The binder covers a patch of the target where two kinds of surface meet. Helices present a histidine and a hydrophobic stretch of valine, tryptophan and leucine, edged by acidic residues. Beside them, loops expose a phenylalanine among more acidic side chains. The target is a metal ABC transporter substrate-binding protein from Cellulomonas carbonis, or possibly one domain of it.

Target sequence: MAVDPVTGVLHLTGELDAESGPTLLSDLVRHAVEARDVVVDASGLTFVDHTAVQALLHARRAAEAAGGGLVVVGASDVLTWLAHECGAGDLLGTE

Starting binder sequence: PEIIAEELAKALRKDPGFMIDMKAQAYAYLKSGKDAKDYRKALTKLLRKNPNISKEIRKVSKEFIDALKDDQATKEAVEELLKELA

Structure prediction before any mutation:
Amino acid sequence: MAVDPVTGVLHLTGELDAESGPTLLSDLVRHAVEARDVVVDASGLTFVDHTAVQALLHARRAAEAAGGGLVVVGASDVLTWLAHECGAGDLLGTE
Amino acid sequence: PEIIAEELAKALRKDPGFMIDMKAQAYAYLKSGKDAKDYRKALTKLLRKNPNISKEIRKVSKEFIDALKDDQATKEAVEELLKELA
């Protein structure tokens, strides 16, 4: 995960799964409590599974608790389908 | 191909989390129009990422992957898999 210092966008790269998800969630929560609105760019992810959606939903809850929000941009077809299947299509900025 | 898709669907119902992940790959394949080789690589990676799936699911999943010889056979197999999982 890399933070764009100008825009504040969080750029995800590599794999988001049950193995990496807990670490990414921790990092996202840290940023979410400091930022008003968190934008997560998923376009660099090379692999996702259903646990990716759970991690992102958890991070959004943390952002909302801090008074902000979290949205995912650049989601692959796989992540898009998983988000909708899990009832979490609003993560992608649509519902 | 239809028989192996049926067997895979039956096995996947025993592992709902893995089933959802397999369905996501199947829908993405049909939507994207990617070639069969990329889909086989994605499924092989999914199997590697899930070391704790049952031996039955792993065996049938590998048999399904091996049946994906070209784009037409792959499309037919994927369509049958999703039909069986509906």

All structures and outcomes here come from a model, and none has been checked by experiment.

The 86-residue minibinder uses two helices. On helix 2, D21 hydrogen-bonds to the target's H50, while I20, A24, Y27, A28 and K31 lie along the target's helical stretch from D77 to E85. On helix 3, K45, L46 and K49 gather around the target's F47. Each variant is built on the incumbent, the best design so far, and compared with it. Edits always refer to binder residues.

The first variant, L47->V + K55->E + T74->A + V78->A, is predicted to be harmless, with no real gain either. These binder positions, in helices 3 to 5, make no lasting contact with the target before or after, which probably explains the tolerance. The starting design remains the incumbent.

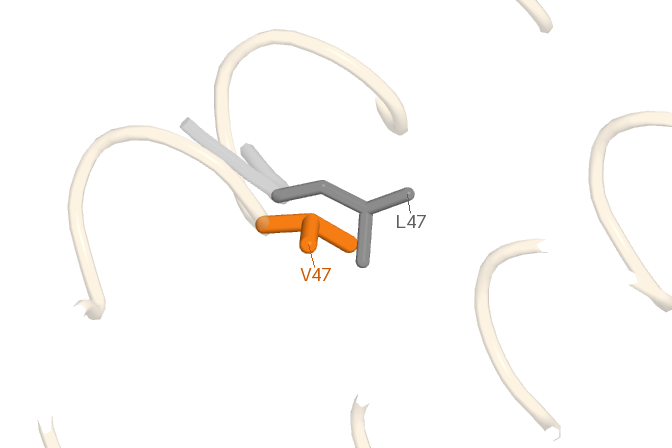
The L47->V edit, with no target residue near enough to draw; close-ups show the old side chain in gray, the new one in orange and target residues in blue. Dashes in these pictures mark polar contacts in a single prediction; some don't hold up in repeat predictions, and the text doesn't count them.

With G17->M + D21->L, computed binding goes down sharply, and the model cannot place the binder reliably. G17 only grazes the target's H50, but D21 hydrogen-bonds to both that histidine's side chain and its backbone. Leucine cannot make those side-chain bonds, a plausible cause, although the methionine may contribute.

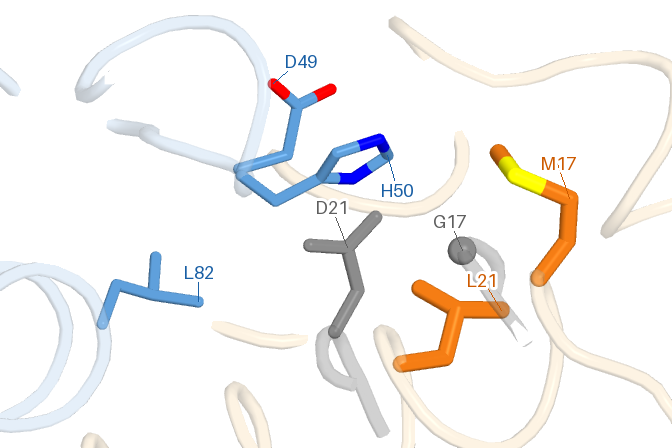
D21->L and G17->M, overlaid on the earlier design's pose, near the target's D49, H50 and L82.

D15->N + G17->L is predicted to be helpful. Leucine rests against the target's H50, offering the ring a nonpolar surface that glycine lacks, and the binder's K49 gains packing against the target's D17. Position 15, in a loop, has no steady contact either way. The leucine is thus the likelier source of the gain, though it is not tested alone. Both edits enter the incumbent.

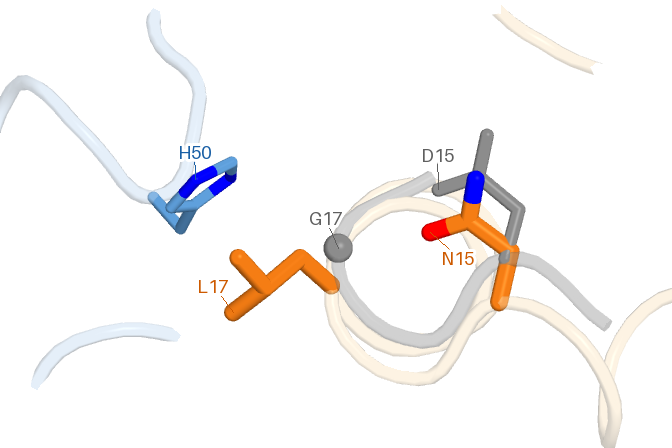
G17->L and D15->N, with the target's H50.

A28->V + K34->M is less likely to bind, by the model. Valine touches the target's D77 and V78 just as alanine does, and loop position 34 stays off the interface. However, the binder's K31 loses its packing and salt bridge with the target's D77. The branched valine may nudge the helices apart, and the incumbent stands.

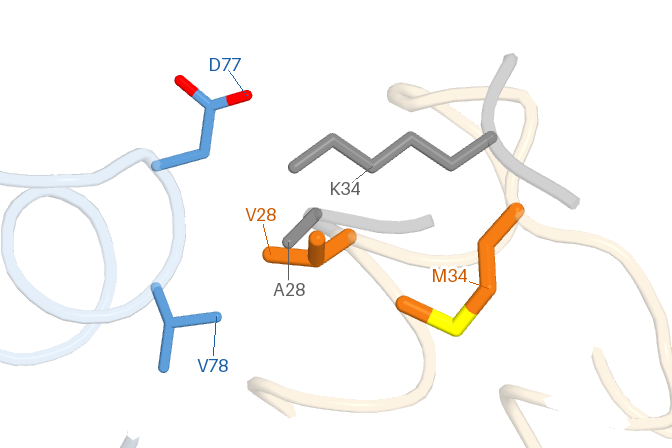
A28->V and K34->M, with the target's D77 and V78.

A24->F + K31->D is predicted to be very harmful, and no dependable complex emerges. In the incumbent, A24 nestles against the target's W81 and L82, where a phenyl ring may not fit. Aspartate at 31 also swaps a salt bridge to the target's D77 for possible repulsion. Either could account for the loss.

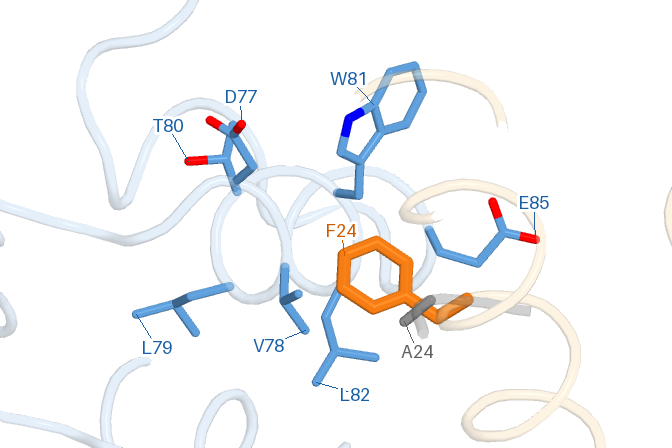
A24->F among target residues including V78, W81 and L82.

For K23->F + A42->V, computed binding falls steeply, leaving the binder's position uncertain. K23 leans on the target's W81, as the long hydrocarbon stem of a lysine can, and A42 just brushes the target's F47. Both replacements are bulkier and might crowd these aromatic rings, but there are no reliable new contacts to confirm this.

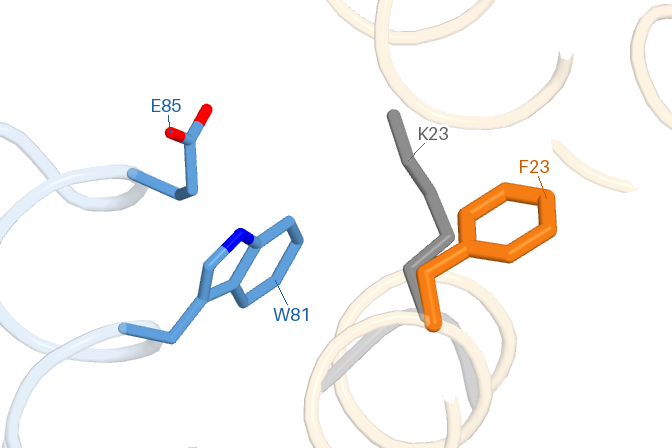
K23->F beside the target's W81 and E85.

The variant L17->I + D21->Y + K31->I + K45->R is far less likely to bind, by the model, which finds no convincing placement. Tyrosine replaces the compact hydrogen-bonding group at the target's H50, and isoleucine at 31 cannot pair with the target's D77. The milder edits alter contacts with the target's H50, E15 and F47, so no single cause can be picked out.

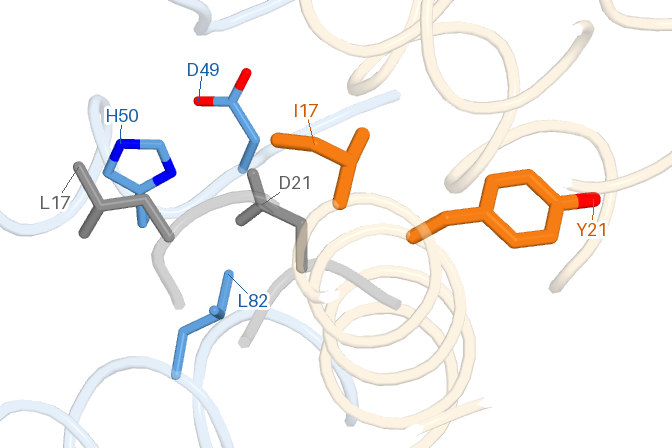
D21->Y and L17->I, laid onto the earlier design's pose, with the target's D49, H50 and L82.

With M19->E + I20->L + A36->L + D71->R, computed binding goes up. Only position 20 has steady target contact: isoleucine meets the target's E85, whereas leucine also reaches W81 and L82. Leucine branches farther from the backbone, which may let it fill this hydrophobic corner, though the other edits could help indirectly. All four carry forward. In this new incumbent, K31 still touches the target's D77, but without the salt bridge.

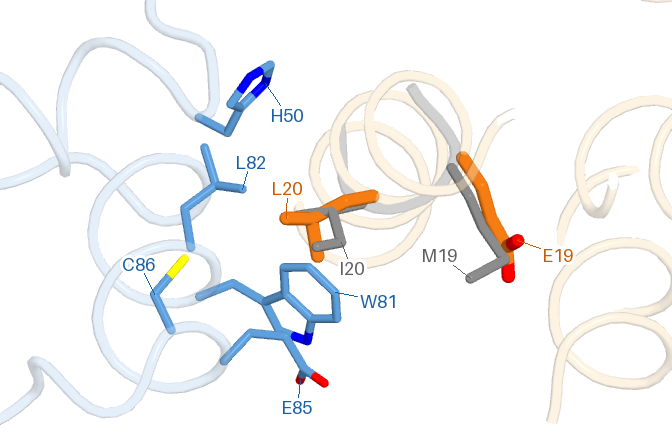
I20->L and M19->E, with target residues including W81, L82 and E85.

L17->A + L20->K + A28->L + K31->R is predicted to be strongly harmful, and the docking becomes unreliable. Alanine offers the target's H50 less surface, lysine brings charge toward its W81 and L82, and leucine adds bulk against its D77 and V78. Any of these could matter, and their presence obscures the effect of the conservative arginine edit.

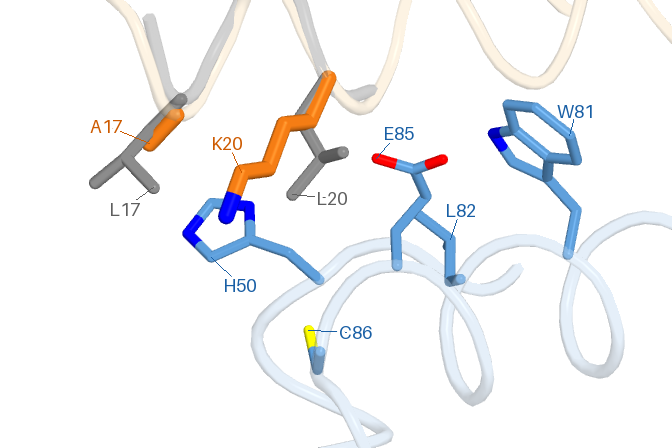
L20->K and L17->A, with target residues including H50, W81 and L82.

L17->G + L20->I, which restores two starting residues, makes computed binding go down. Glycine forms a backbone hydrogen bond to the target's H50 but gives up the side-chain packing. Isoleucine keeps the target's E85 and loses W81 and L82. With the other accepted edits still present, this supports the value of the leucines as a pair, without apportioning it. Both stay in the incumbent.

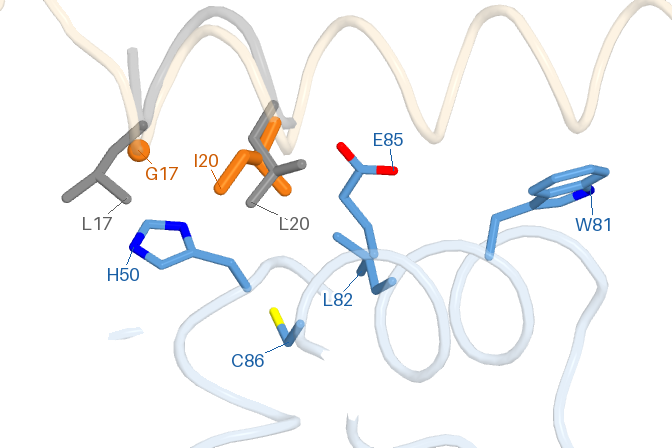
L20->I and L17->G, with target residues including H50, W81, L82 and E85.

By the model, L20->K + K23->E + K31->Y + R48->H is much less likely to bind. Lysine at 20 loses the target's L82, and glutamate at 23, while still against the target's W81, puts negative charge near its E85. Tyrosine at 31 leaves the target's D77, and the binder's A28 loses D77 and V78 too. A new hydrogen bond from the binder's S32 to that aspartate apparently cannot compensate. Position 48 has no steady contact either way.

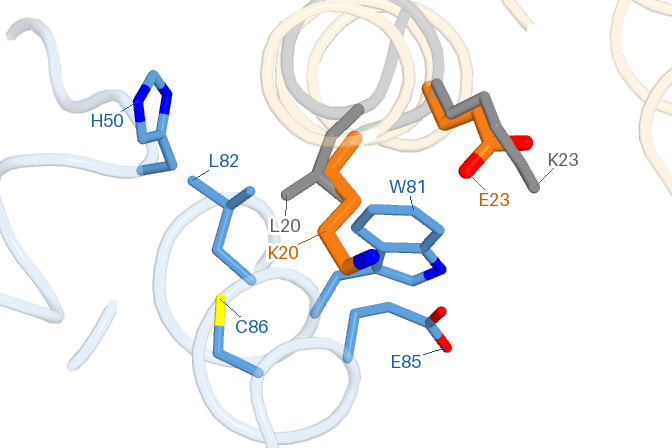
L20->K and K23->E, with target residues including W81, L82 and E85.

Computed binding drops a long way with D21->N + A28->T + K31->D + R48->S. Asparagine preserves the hydrogen bonds to the target's H50 and removes a like-charge pairing with its D49, which looks favorable on paper. Threonine keeps the contacts of A28, and position 48 remains off the interface. The visible loss is at 31, where aspartate no longer touches the target's D77, perhaps through repulsion. The contacts explain the size of the drop only in part.

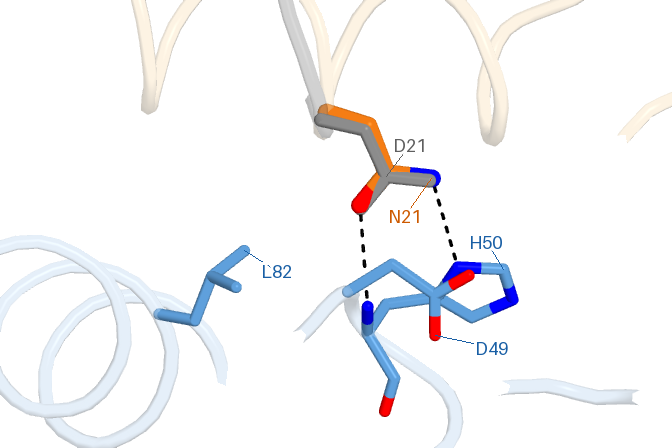
D21->N beside the target's D49, H50 and L82.

D21->N + A24->Y is predicted to be severely harmful, with no trustworthy arrangement of the two chains. Like the earlier phenylalanine, tyrosine puts a large ring where alanine fits closely against the target's W81 and L82. Crowding is a reasonable inference, but the loss of charge at 21 may also count.

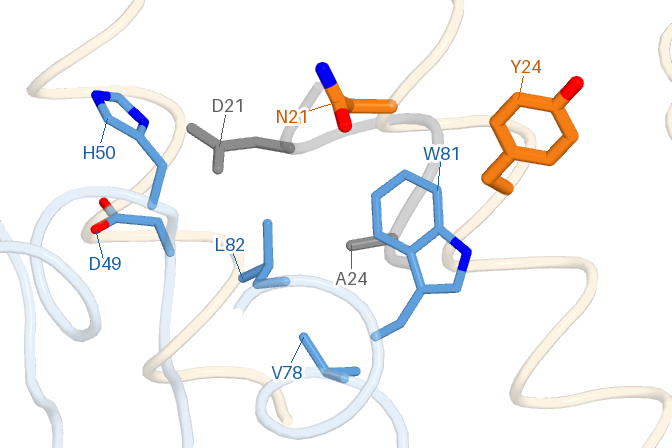
D21->N and A24->Y, superposed on the earlier design's pose, with target residues including H50, W81 and L82.

I3->R + L17->G + D21->S + E79->K sends computed binding far down, and the model cannot settle on a binding mode. Positions 3 and 79 have no steady target contact in the incumbent. Suspicion therefore falls on the edits at the target's H50, where glycine removes the leucine's packing and serine may be too short to reproduce the aspartate's hydrogen bonds.

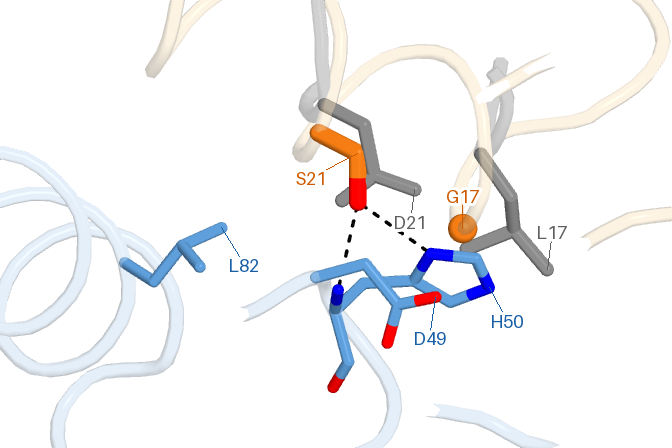
D21->S and L17->G near the target's D49, H50 and L82.

L17->M + D21->T + L46->V + K49->G is far less likely to bind, by the model, and its placement is doubtful. Both contact helices are affected. Helix 2 changes its residues at the target's H50, while helix 3 has less side chain to offer the target's F47 and loses the lysine that bridges its E15 and D17. The damage may well be shared.

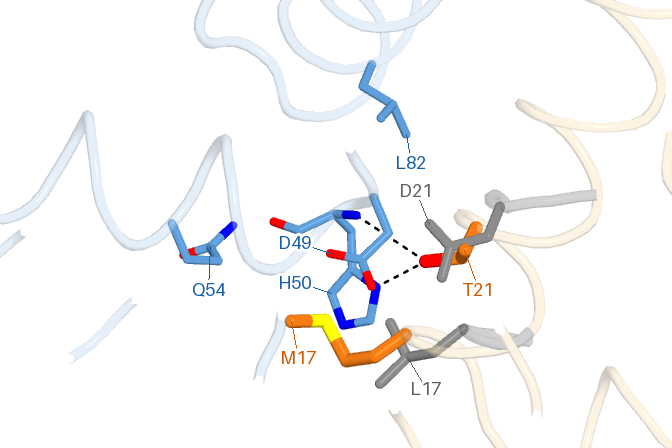
D21->T and L17->M, with the target's D49, H50, Q54 and L82.

L20->D + Y27->F + A28->D + K45->A is predicted to be highly harmful, yielding no credible complex. The aspartates replace nonpolar residues that face the target's E85 and D77, risking both repulsion and buried charge. Alanine at 45 cannot form the salt bridge to the target's E15. Any effect of removing the tyrosine hydroxyl is hidden among these changes.

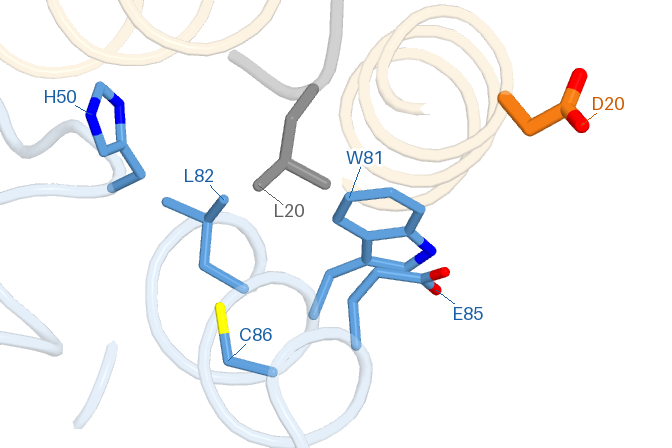
L20->D, set onto the earlier design's pose, with target residues including W81, L82 and E85.

With L17->F + Q25->E + K45->L + R48->F, computed binding goes down heavily. Packing survives: binder positions 17, 25 and 45 still meet the target's H50, V78 and F47, respectively, and 48 still has no steady partner. What disappears is the salt bridge from K45 to the target's E15. That loss, along with added negative charge at 25 facing an acidic target, may outweigh the retained packing.

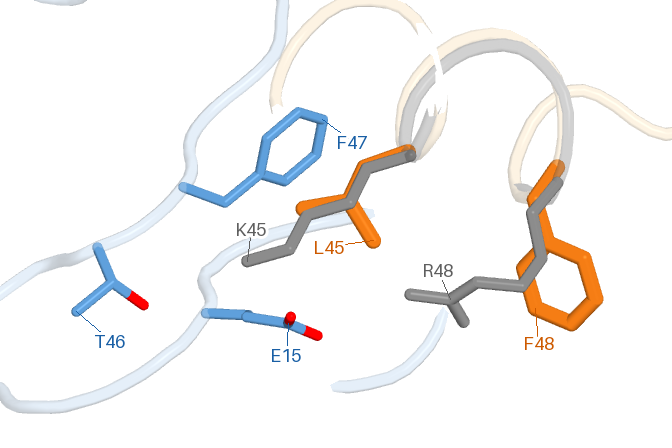
K45->L and R48->F, with the target's E15, T46 and F47.

The model rates Y27->F + L46->Y much less likely to bind. Phenylalanine still lies against the target's W81. Tyrosine at 46 keeps the target's F47, reaches its D49 and hydrogen-bonds to the backbone of its V48. These contacts do not explain the result, a reminder that extra interactions need not improve predicted binding.

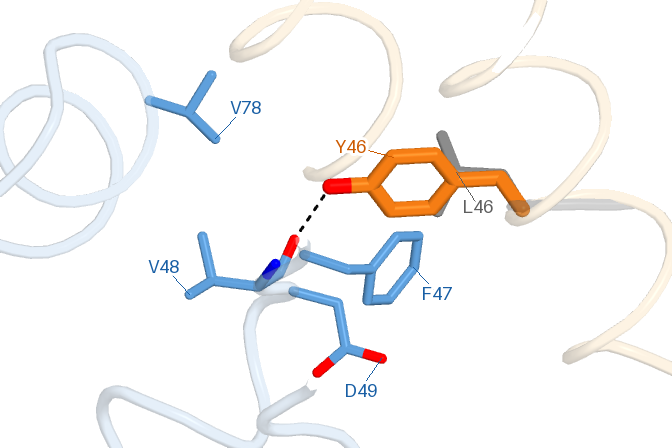
L46->Y with the target's F47, V48, D49 and V78.

D21->N + K23->L is predicted to be very harmful, and the binder finds no well-defined seat. Leucine replaces the lysine lying against the target's W81, removing a positive charge from this acidic neighborhood. Asparagine can retain the hydrogen bonds to the target's H50, as seen earlier, yet every variant containing it fares badly. Neither edit can be cleared.

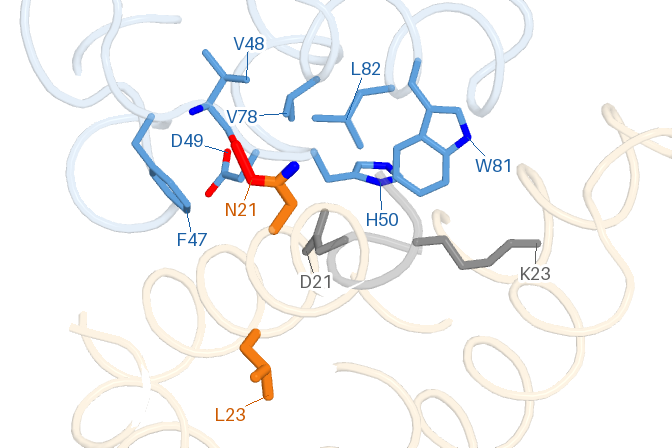
D21->N and K23->L, with target residues including D49, H50 and W81.

The best design overall is the standing incumbent, which carries D15->N + G17->L + M19->E + I20->L + A36->L + D71->R. It is far more likely to bind than the starting design, by the model, and its interface is predicted with confidence.

Final binder sequence: PEIIAEELAKALRKNPLFELDMKAQAYAYLKSGKDLKDYRKALTKLLRKNPNISKEIRKVSKEFIDALKDRQATKEAVEELLKELA

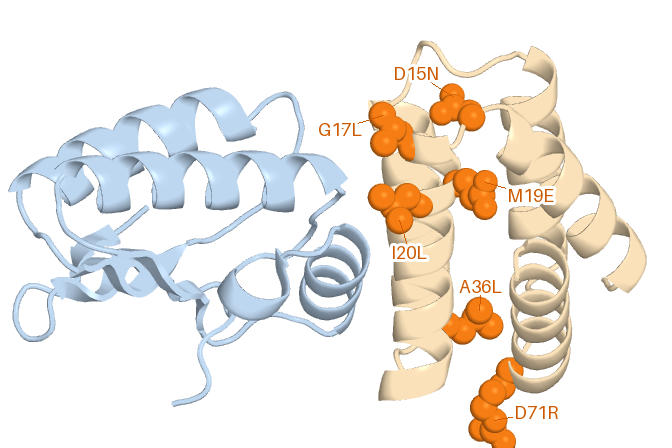
The whole final complex, with the target in pale blue, the binder in pale orange and side chains that differ from the start as orange spheres.

For this target, the predictions favor a binder whose helix 2 fits closely against the helical patch. Leucine is preferred at 17, against the target's H50, and at 20, against its W81, L82 and E85. Aspartate at 21 supplies hydrogen bonds to the target's H50. Despite the like charge of the target's D49 nearby, every variant replacing this aspartate has much lower computed binding, though always with other edits present. Small alanines suit 24 and 28, while K23 and Y27 lie against the target's W81, Q25 meets its V78 and K31 its D77.

On helix 3, the predictions favor leucine at 46 against the target's F47, flanked by lysines at 45 and 49. These appear to serve twice, their stems touching the ring and their charged tips pairing with the target's E15 or, for K49, both E15 and D17.

The changes to avoid, as far as combined edits can show, are larger side chains at 24 and 28, charge at 20, an aromatic ring at 46, loss of the interface lysines, and new acidic residues facing the target's D77 or E85.